Swap by swap through a nanobody against a FeoA domain protein

The target was a bacterial FeoA domain protein: MQLDKASRGQVVKITEIPNDRVRIQAIRFGLSEGAVVTCREVVPAGPVVVTRNKQEIAIGRNLAKTISVEPC

The starting nanobody was: DVQLVESGGGLVQAGGSLRLSCAASGFTFSDYNMYWGRQAPGKGREWVSGIDADGSETAYASSVKGRFTISRDNAKNTLYLQMNNLKPEDTALYYCARFPGDDVIVNGIEDFHWGQGTQVTVSS

Predicted complex (target, then binder):
């Protein structure tokens, strides 16, 4: 499923970030294929807020739609 | 320049109500999702509520769902937060915010465009 479809509180693992521009941005926050994050907030038509290693990261909706994840 | 100016805070008894306003300028308000956050003394900022650009979709933190209502008036470039059944734990500095864009990743809520905040104090 895509990251923008995750539910609040759901733990997911990133399986694919196909766009190179998205991948470069995500690496700065420790987000890569294999990373495990917790979906903290999902605002309708807005960003997806995730946590990883107690760090909060806000991912723009257009980017979140392109990131593949799987439930953990 | 993006400006967000909050107002409507104050001192209120537990169980009371307040309506916060956020006046927006320097951007096309109707094109952007808008958010409320808050920061209690000695705690980090937390998300309270969000609303999409045309106001058709809303979201709330579980701690405020059923008590707070976010709304917007795009003709007046104003964002609102109606707060009912206020509790002492709602005491905080309340901020409105605009997310920087749908094509970015940012370091949590700290990197949003913020207003100066308006203080809400709930006495018991």
């Amino acid at each position: 499923m895509q990251l923008d479809k995750a539910s609040r509180g759901q733990v997911v693992k990133i399986t694919e970030i196909p766009n190179d521009r998205v991948r470069i941005q995500a690496i700065r926050f420790g987000l890569s294929e294999g990373a495990v994050v917790t979906c903290r907030e999902v605002v309708p038509a807005g960003p997806v807020v995730v946590t990883r290693n107690k760090q909060e990261i806000a991912i723009g909706r257009n980017l979140a739609k392109t990131i593949s994840v799987e439930p953990c | 320049d993006v400006q967000l100016v909050e107002s409507g805070g104050g001192l209120v008894q537990a169980g009371g109500s307040l309506r916060l306003s956020c006046a927006a300028s320097g951007f096309t308000f109707s094109d952007y999702n808008m958010y409320w956050g808050r920061q209690a003394p000695g705690k980090g900022r937390e998300w309270v509520s969000g609303i999409d650009a045309d106001g058709s979709e809303t979201a709330y933190a579980s701690s405020v769902k059923g008590r707070f209502t976010i709304s917007r008036d795009n003709a007046k470039n104003t964002l609102y937060l109606q707060m009912n059944n206020l509790k002492p734990e709602d005491t905080a500095l309340y901020y409105c915010a605009r997310f920087p864009g749908d094509d970015v990743i940012v370091n949590g809520i700290e990197d949003f465009h913020w207003g100066q905040g308006t203080q809400v104090t709930v006495s018991s």

All structures and effects on binding described here were computed, not measured.

1. The first variant combined Asp102→Gln, Val104→Thr and Gly108→Tyr in the nanobody's CDR3 loop (numbered sequentially). The old residues formed backbone hydrogen bonds with target Asn62, Gly60 and Glu56, respectively. By the model, binding was about as likely as before, so the start remained the parent sequence. Those bonds survived, Gln102 reached the backbone of target Ala45 and Arg61, and Tyr108 lay against target Val49 and Glu56. Extra contacts alone were evidently not enough.

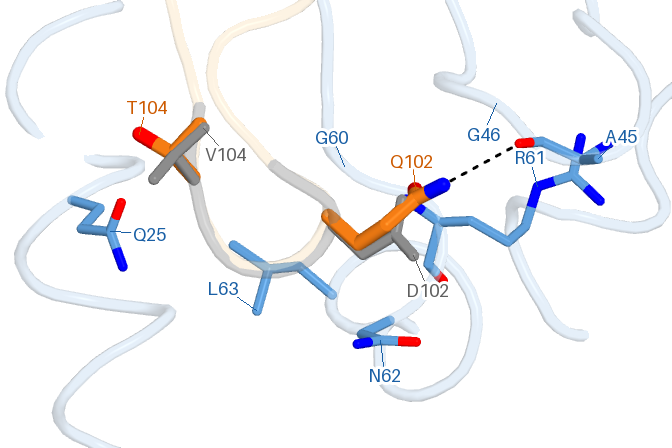
Asp102→Gln and Val104→Thr, with old side chains gray, new ones orange, and target residues, including Ala45, Arg61 and Asn62, blue. Throughout, dashed lines are the polar contacts of just the one model drawn; the text follows the consensus of the predictions, so the two can differ.

2. Gly50→Val changed a CDR2 residue with no steady target contact, while Asp103→Tyr replaced one hydrogen-bonded to target Gln25 and Asn62. The model judged this variant far less likely to bind and could not place it reliably. Losing aspartate's bond to target Asn62 may have hurt, as may a hydrophobic group at position 50.

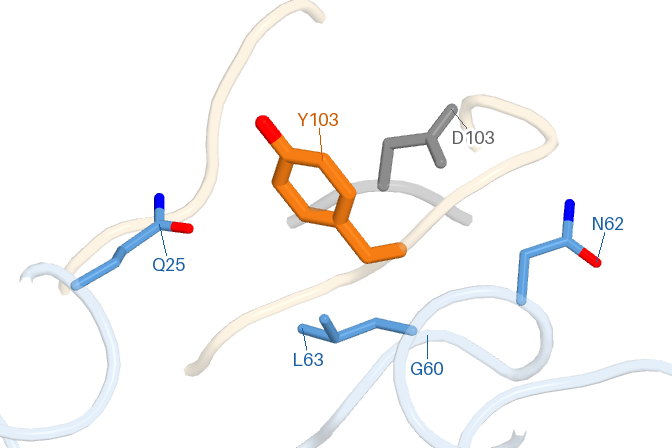
Asp103→Tyr beside target Gln25 and Asn62.

3. Next came Tyr35→Met, Ile105→Leu and Asn107→Leu. Tyr35 had touched target Val43 and Pro47, Ile105 had nestled among target Gln25, Ala26, Phe29, Ile59 and Leu63, and Asn107 had bonded to target Gln55. Predicted binding became less likely. No dependable structure emerged, but the largely hydrophobic pocket around Ile105 may be sensitive even to altered branching.

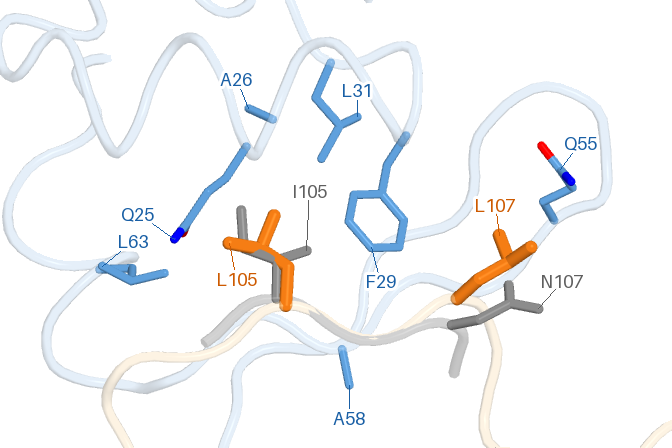
Ile105→Leu and Asn107→Leu with target Ala26, Phe29 and Gln55.

4. Asp103→Gly and Val104→Tyr altered neighbours that bonded to target Gln25, Asn62 and Gly60. This pair was less likely to bind, by the model. Its contacts were uncertain, though glycine could have loosened the loop while removing a polar side chain.

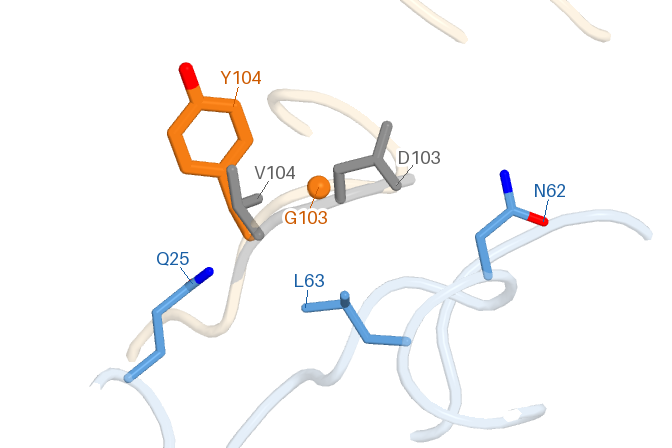
Asp103→Gly and Val104→Tyr near target Gln25, Asn62 and Leu63.

5. Ile105→His changed the pocket residue, and Val106→Ile one whose backbone paired with target Ala58. The modelled chance of binding fell, and no clear arrangement was found. Polar histidine plausibly suited the pocket poorly, although it was not tested alone.

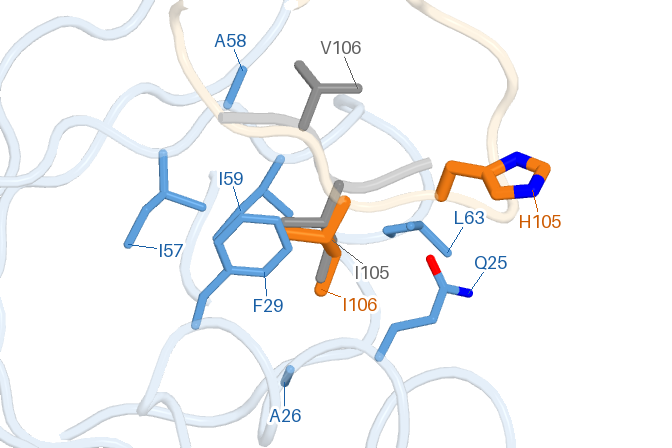
Ile105→His and Val106→Ile among target Phe29, Ala58 and Ile59.

6. Val104→Tyr and Gly108→Val replaced residues that held target Gly60 and Glu56 through the backbone. The model saw essentially no change in the likelihood of binding. Both bonds persisted, and Val108 touched target Glu56, Ile57 and Ala58. Tolerance of Tyr104 here suggested that Asp103→Gly had been the costlier swap in variant 4.

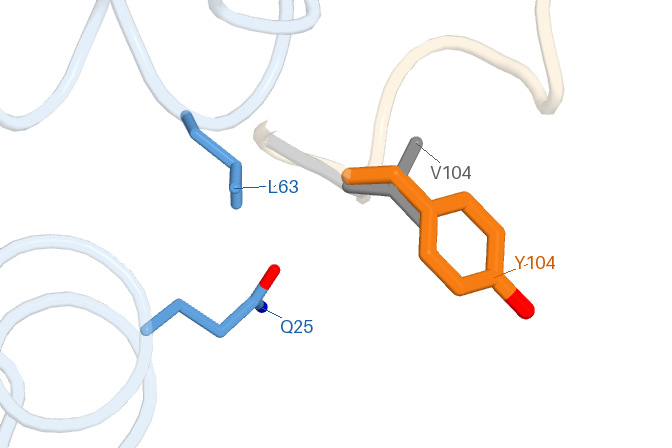
Val104→Tyr with target Gln25 and Leu63.

7. Phe99→Val and Phe112→Leu removed two rings, the first resting on target Pro47, Ala58 and Gly60, the second on target Ala58. The result was less likely to bind, by the model. It lacked a trustworthy placement; perhaps the smaller side chains covered this nonpolar patch less well.

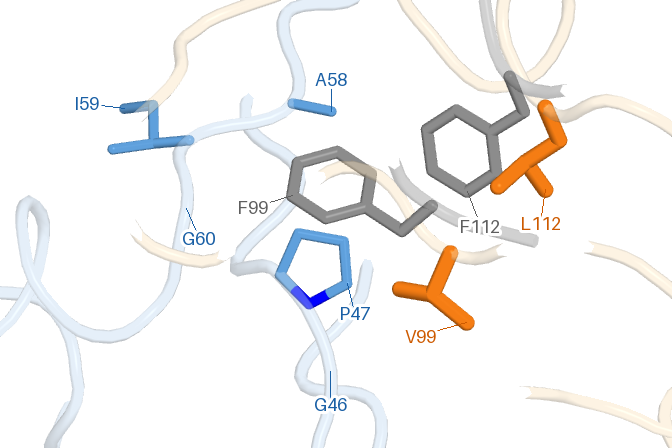
Phe99→Val and Phe112→Leu near target Pro47, Ala58 and Gly60.

8. Val104→Thr, Val106→Tyr and Gly108→Tyr changed the backbone partners of target Gly60, Ala58 and Glu56. The model rated this variant more likely to bind, and it became the parent sequence. With the backbone bonds intact, Thr104 added a hydrogen bond to target Gln25, Tyr106 covered target Pro47 and Ala58, and Tyr108 covered target Val49, Glu56 and Ala58. Binder Glu57 also gained a salt bridge to target Arg61. Since variant 1 had shared Thr104 and Tyr108 without benefit, Tyr106 probably mattered, as aromatic rings sit well against proline.

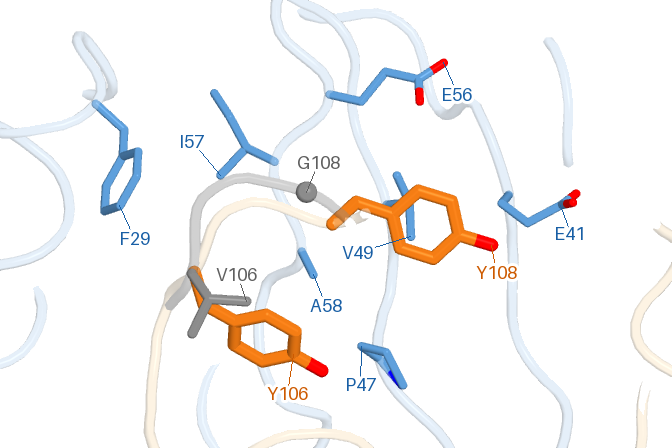
Val106→Tyr and Gly108→Tyr with target Pro47, Val49, Glu56 and Ala58.

9. Thr104→Tyr and Tyr106→Val exchanged the side chains contacting target Gln25, Pro47 and Ala58. Binding was predicted to be less likely than for the new parent sequence. Both positions kept only their backbone bonds, implying that threonine's hydrogen bond, the ring at 106 or both had been useful.

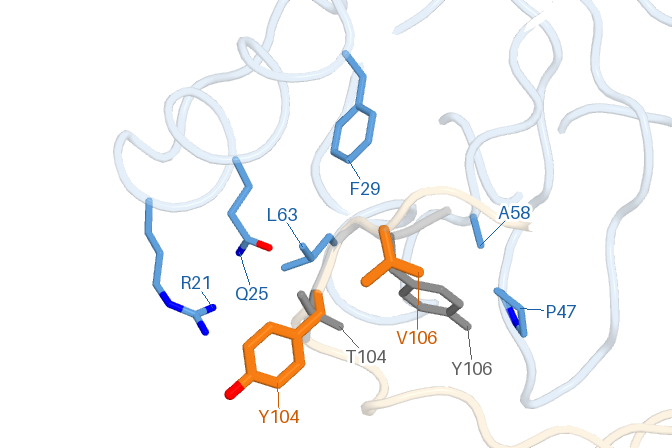
Thr104→Tyr and Tyr106→Val beside target Gln25, Pro47 and Ala58.

10. Gly50→Met was paired with Asp103→Ile. The glycine had only grazed target Pro44 and Ala45, whereas the aspartate bonded to target Asn62. The computed likelihood of binding dropped sharply, leaving no credible complex. As in variant 2, both positions had become more hydrophobic, and either could have been responsible.

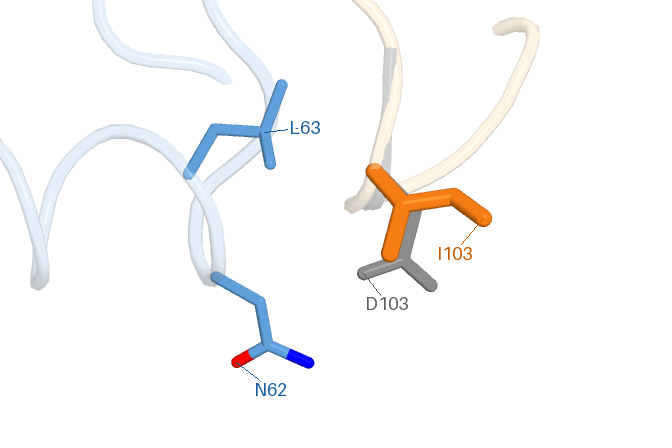
Asp103→Ile next to target Asn62 and Leu63.

11. Asp102→Glu, at a residue touching target Asn62, joined Thr104→Tyr and Tyr106→Val, at the contacts with target Gln25, Pro47 and Ala58. By the model, the variant was less likely to bind. Glu102 reached target Gly46 and Arg61, but this apparently did not offset the side-chain contacts lost at 104 and 106.

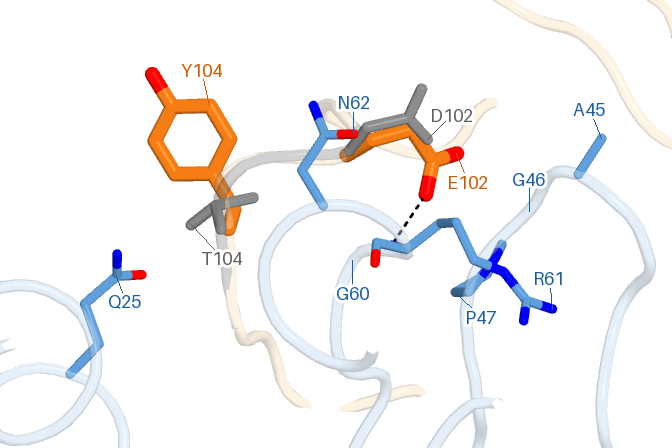
Asp102→Glu and Thr104→Tyr with target Gln25, Gly46, Arg61 and Asn62.

12. Asp103→Ser, Thr104→Ser and Ile105→Trp altered the stretch that bonded to target Asn62 and Gln25 and filled the pocket. The model found binding less likely and gave no firm geometry. Tryptophan may have been too bulky, though the serines could also have contributed.

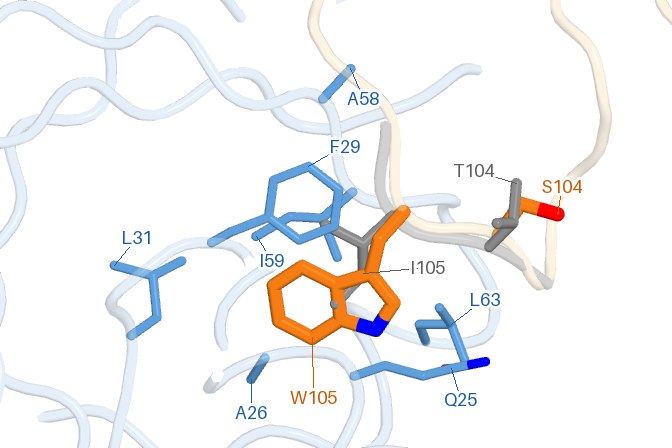
Ile105→Trp and Thr104→Ser near target Gln25, Phe29 and Ile59.

13. Gly50→Asp and Asn107→Arg put charges at two lightly engaged positions: Gly50 had brushed target Pro44 and Ala45, and Asn107 target Phe29 and Glu56. This variant was far more likely to bind, by the model, and became the parent sequence. Yet Asp50 only skimmed target Val43, and Arg107 kept the same faint contacts. Binder Asn33 and Asp52 engaged target Ala45 and Tyr108 reached target Val43, while binder Tyr35 let go of both. Attraction between Arg107 and target Glu56 was conceivable, but the contacts did not explain so large a gain.

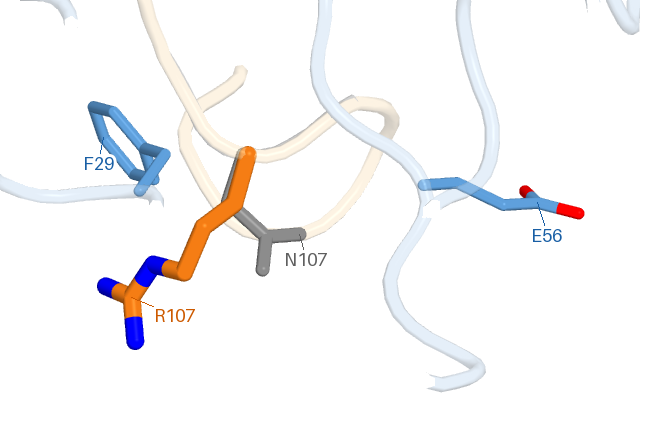
Asn107→Arg with target Phe29 and Glu56.

14. Tyr106→Trp enlarged the ring on target Pro47 and Ala58, and Arg107→Trp removed the charge near target Phe29 and Glu56. Modelled binding became far less likely. With no reliable structure to inspect, crowding and loss of the charge both remained possible causes.

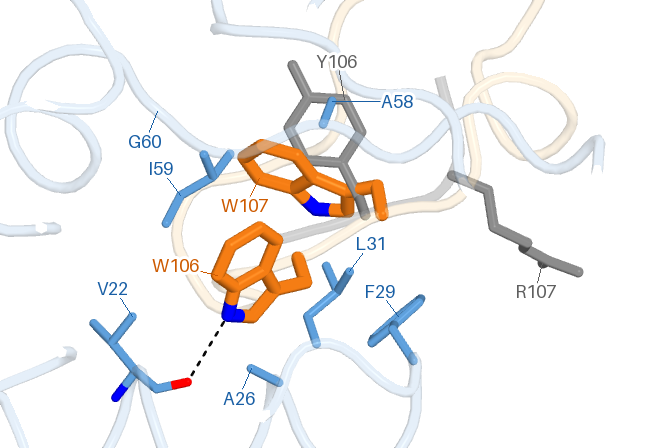
Tyr106→Trp and Arg107→Trp near target Phe29, Ala58 and Ile59.

15. Thr104→Val, Tyr106→Val and Tyr108→Gly restored the starting residues at positions contacting target Gln25 and the surface around target Pro47, Val49 and Ala58. The model considered this variant far less likely to bind and could not settle its position. Asp50 and Arg107 thus seemed to need at least some of the earlier swaps.

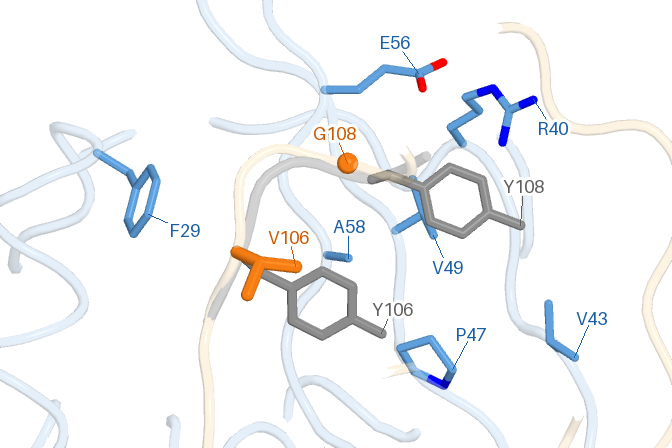
Tyr108→Gly and Tyr106→Val with target Val43, Pro47, Val49 and Ala58.

16. Phe99→Tyr, Asp102→Thr and Tyr108→Val came together. Phe99 had touched target Val43 and Pro47, Asp102 target Arg61 and Asn62, and Tyr108 target Val43, Val49, Glu56 and Ala58. The predicted chance of binding fell steeply, and the new contacts were unresolved. A hydroxyl at 99 against nonpolar residues, or reduced coverage at 108, might have been the cause.

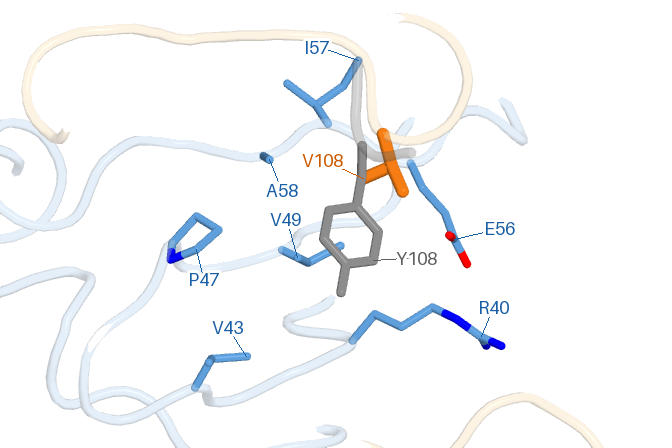
Tyr108→Val beside target Val43, Val49 and Glu56.

17. Asp102→Tyr, Ile105→Phe and Tyr108→Ile changed a partner of target Asn62, the pocket residue and the ring over target Val49. By the model, binding was far less likely. No convincing complex formed, consistent with a pocket suited to isoleucine, although the other swaps clouded that reading.

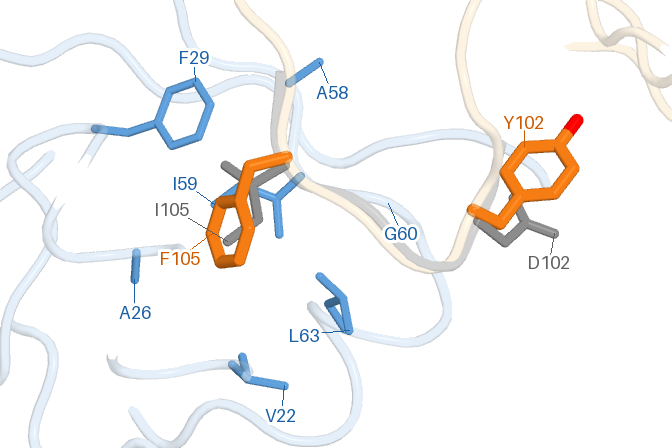
Ile105→Phe and Asp102→Tyr with target Ala26, Phe29 and Leu63.

18. Asp50→Trp and Asp103→Asn neutralized two acids, one just reaching target Val43 and the other bonded to target Asn62. The variant came out far less likely to bind in the model. Asn103 kept that bond, while Trp50 pressed against target Val43, Ala45 and Gly46, and binder Asp52, Asp102 and Tyr108 lost contacts. Tryptophan may have disturbed the fit, or either charge may have mattered.

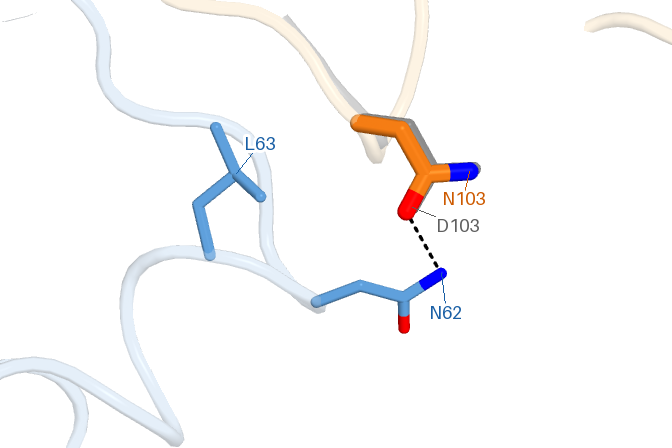
Asp103→Asn near target Asn62 and Leu63.

19. Asp50→Ile, Tyr106→Ala and Tyr108→Val replaced the acid near target Val43 and the rings spanning target Pro47, Val49 and Ala58. Binding was computed to be far less likely. The nanobody shifted, with Ile50 against target Val43, Ala106 keeping only its backbone bond, and Val108 touching target Glu56, Ile57 and Ala58. Backbone pairing apparently could not compensate for losing the rings and the acid.

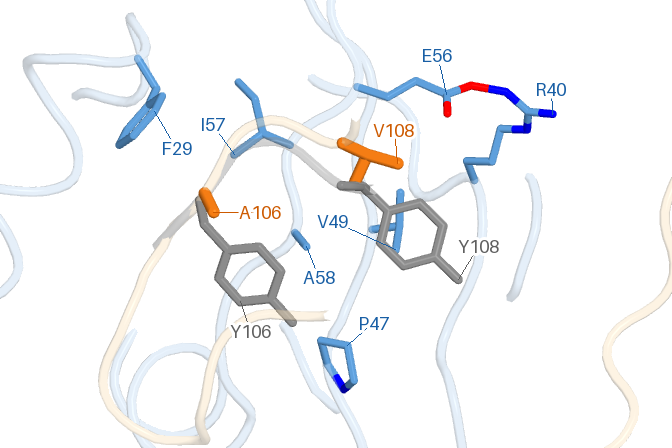
Tyr108→Val and Tyr106→Ala with target Pro47, Val49, Glu56 and Ala58.

The best design was variant 13, carrying Gly50→Asp, Val104→Thr, Val106→Tyr, Asn107→Arg and Gly108→Tyr. By the model, it was far more likely to bind than the start, with moderate confidence in its interface.

Its sequence was: DVQLVESGGGLVQAGGSLRLSCAASGFTFSDYNMYWGRQAPGKGREWVSDIDADGSETAYASSVKGRFTISRDNAKNTLYLQMNNLKPEDTALYYCARFPGDDTIYRYIEDFHWGQGTQVTVSS

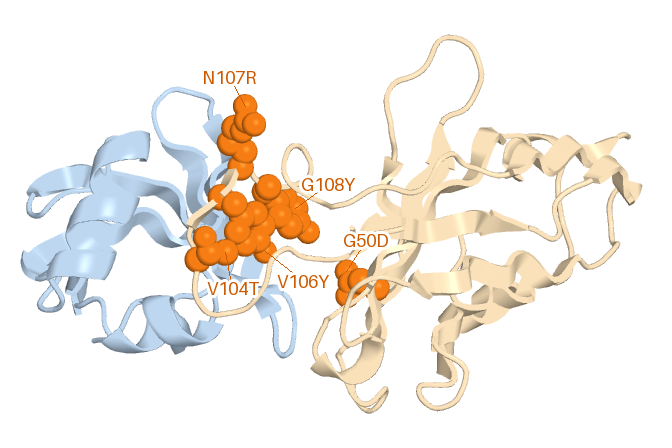
The final complex, with the target pale blue, the binder pale orange and side chains differing from the start as orange spheres.

For this target, the predictions favor a CDR3 whose backbone at 102, 104, 106 and 108 pairs with the target stretch from Glu56 to Asn62. On that frame they favor isoleucine at 105 in the hydrophobic pocket, tyrosines at 106 and 108 with phenylalanine at 99 over the target's strands, and short polar side chains, Asp103 and Thr104, facing target Asn62 and Gln25. They also favor Asp50 and Arg107 as a pair, for unclear reasons. They argue against hydrophobic residues at 50, replacing Asp103 or Ile105, and shrinking the aromatic rings, though every such warning rests on swaps made in combination.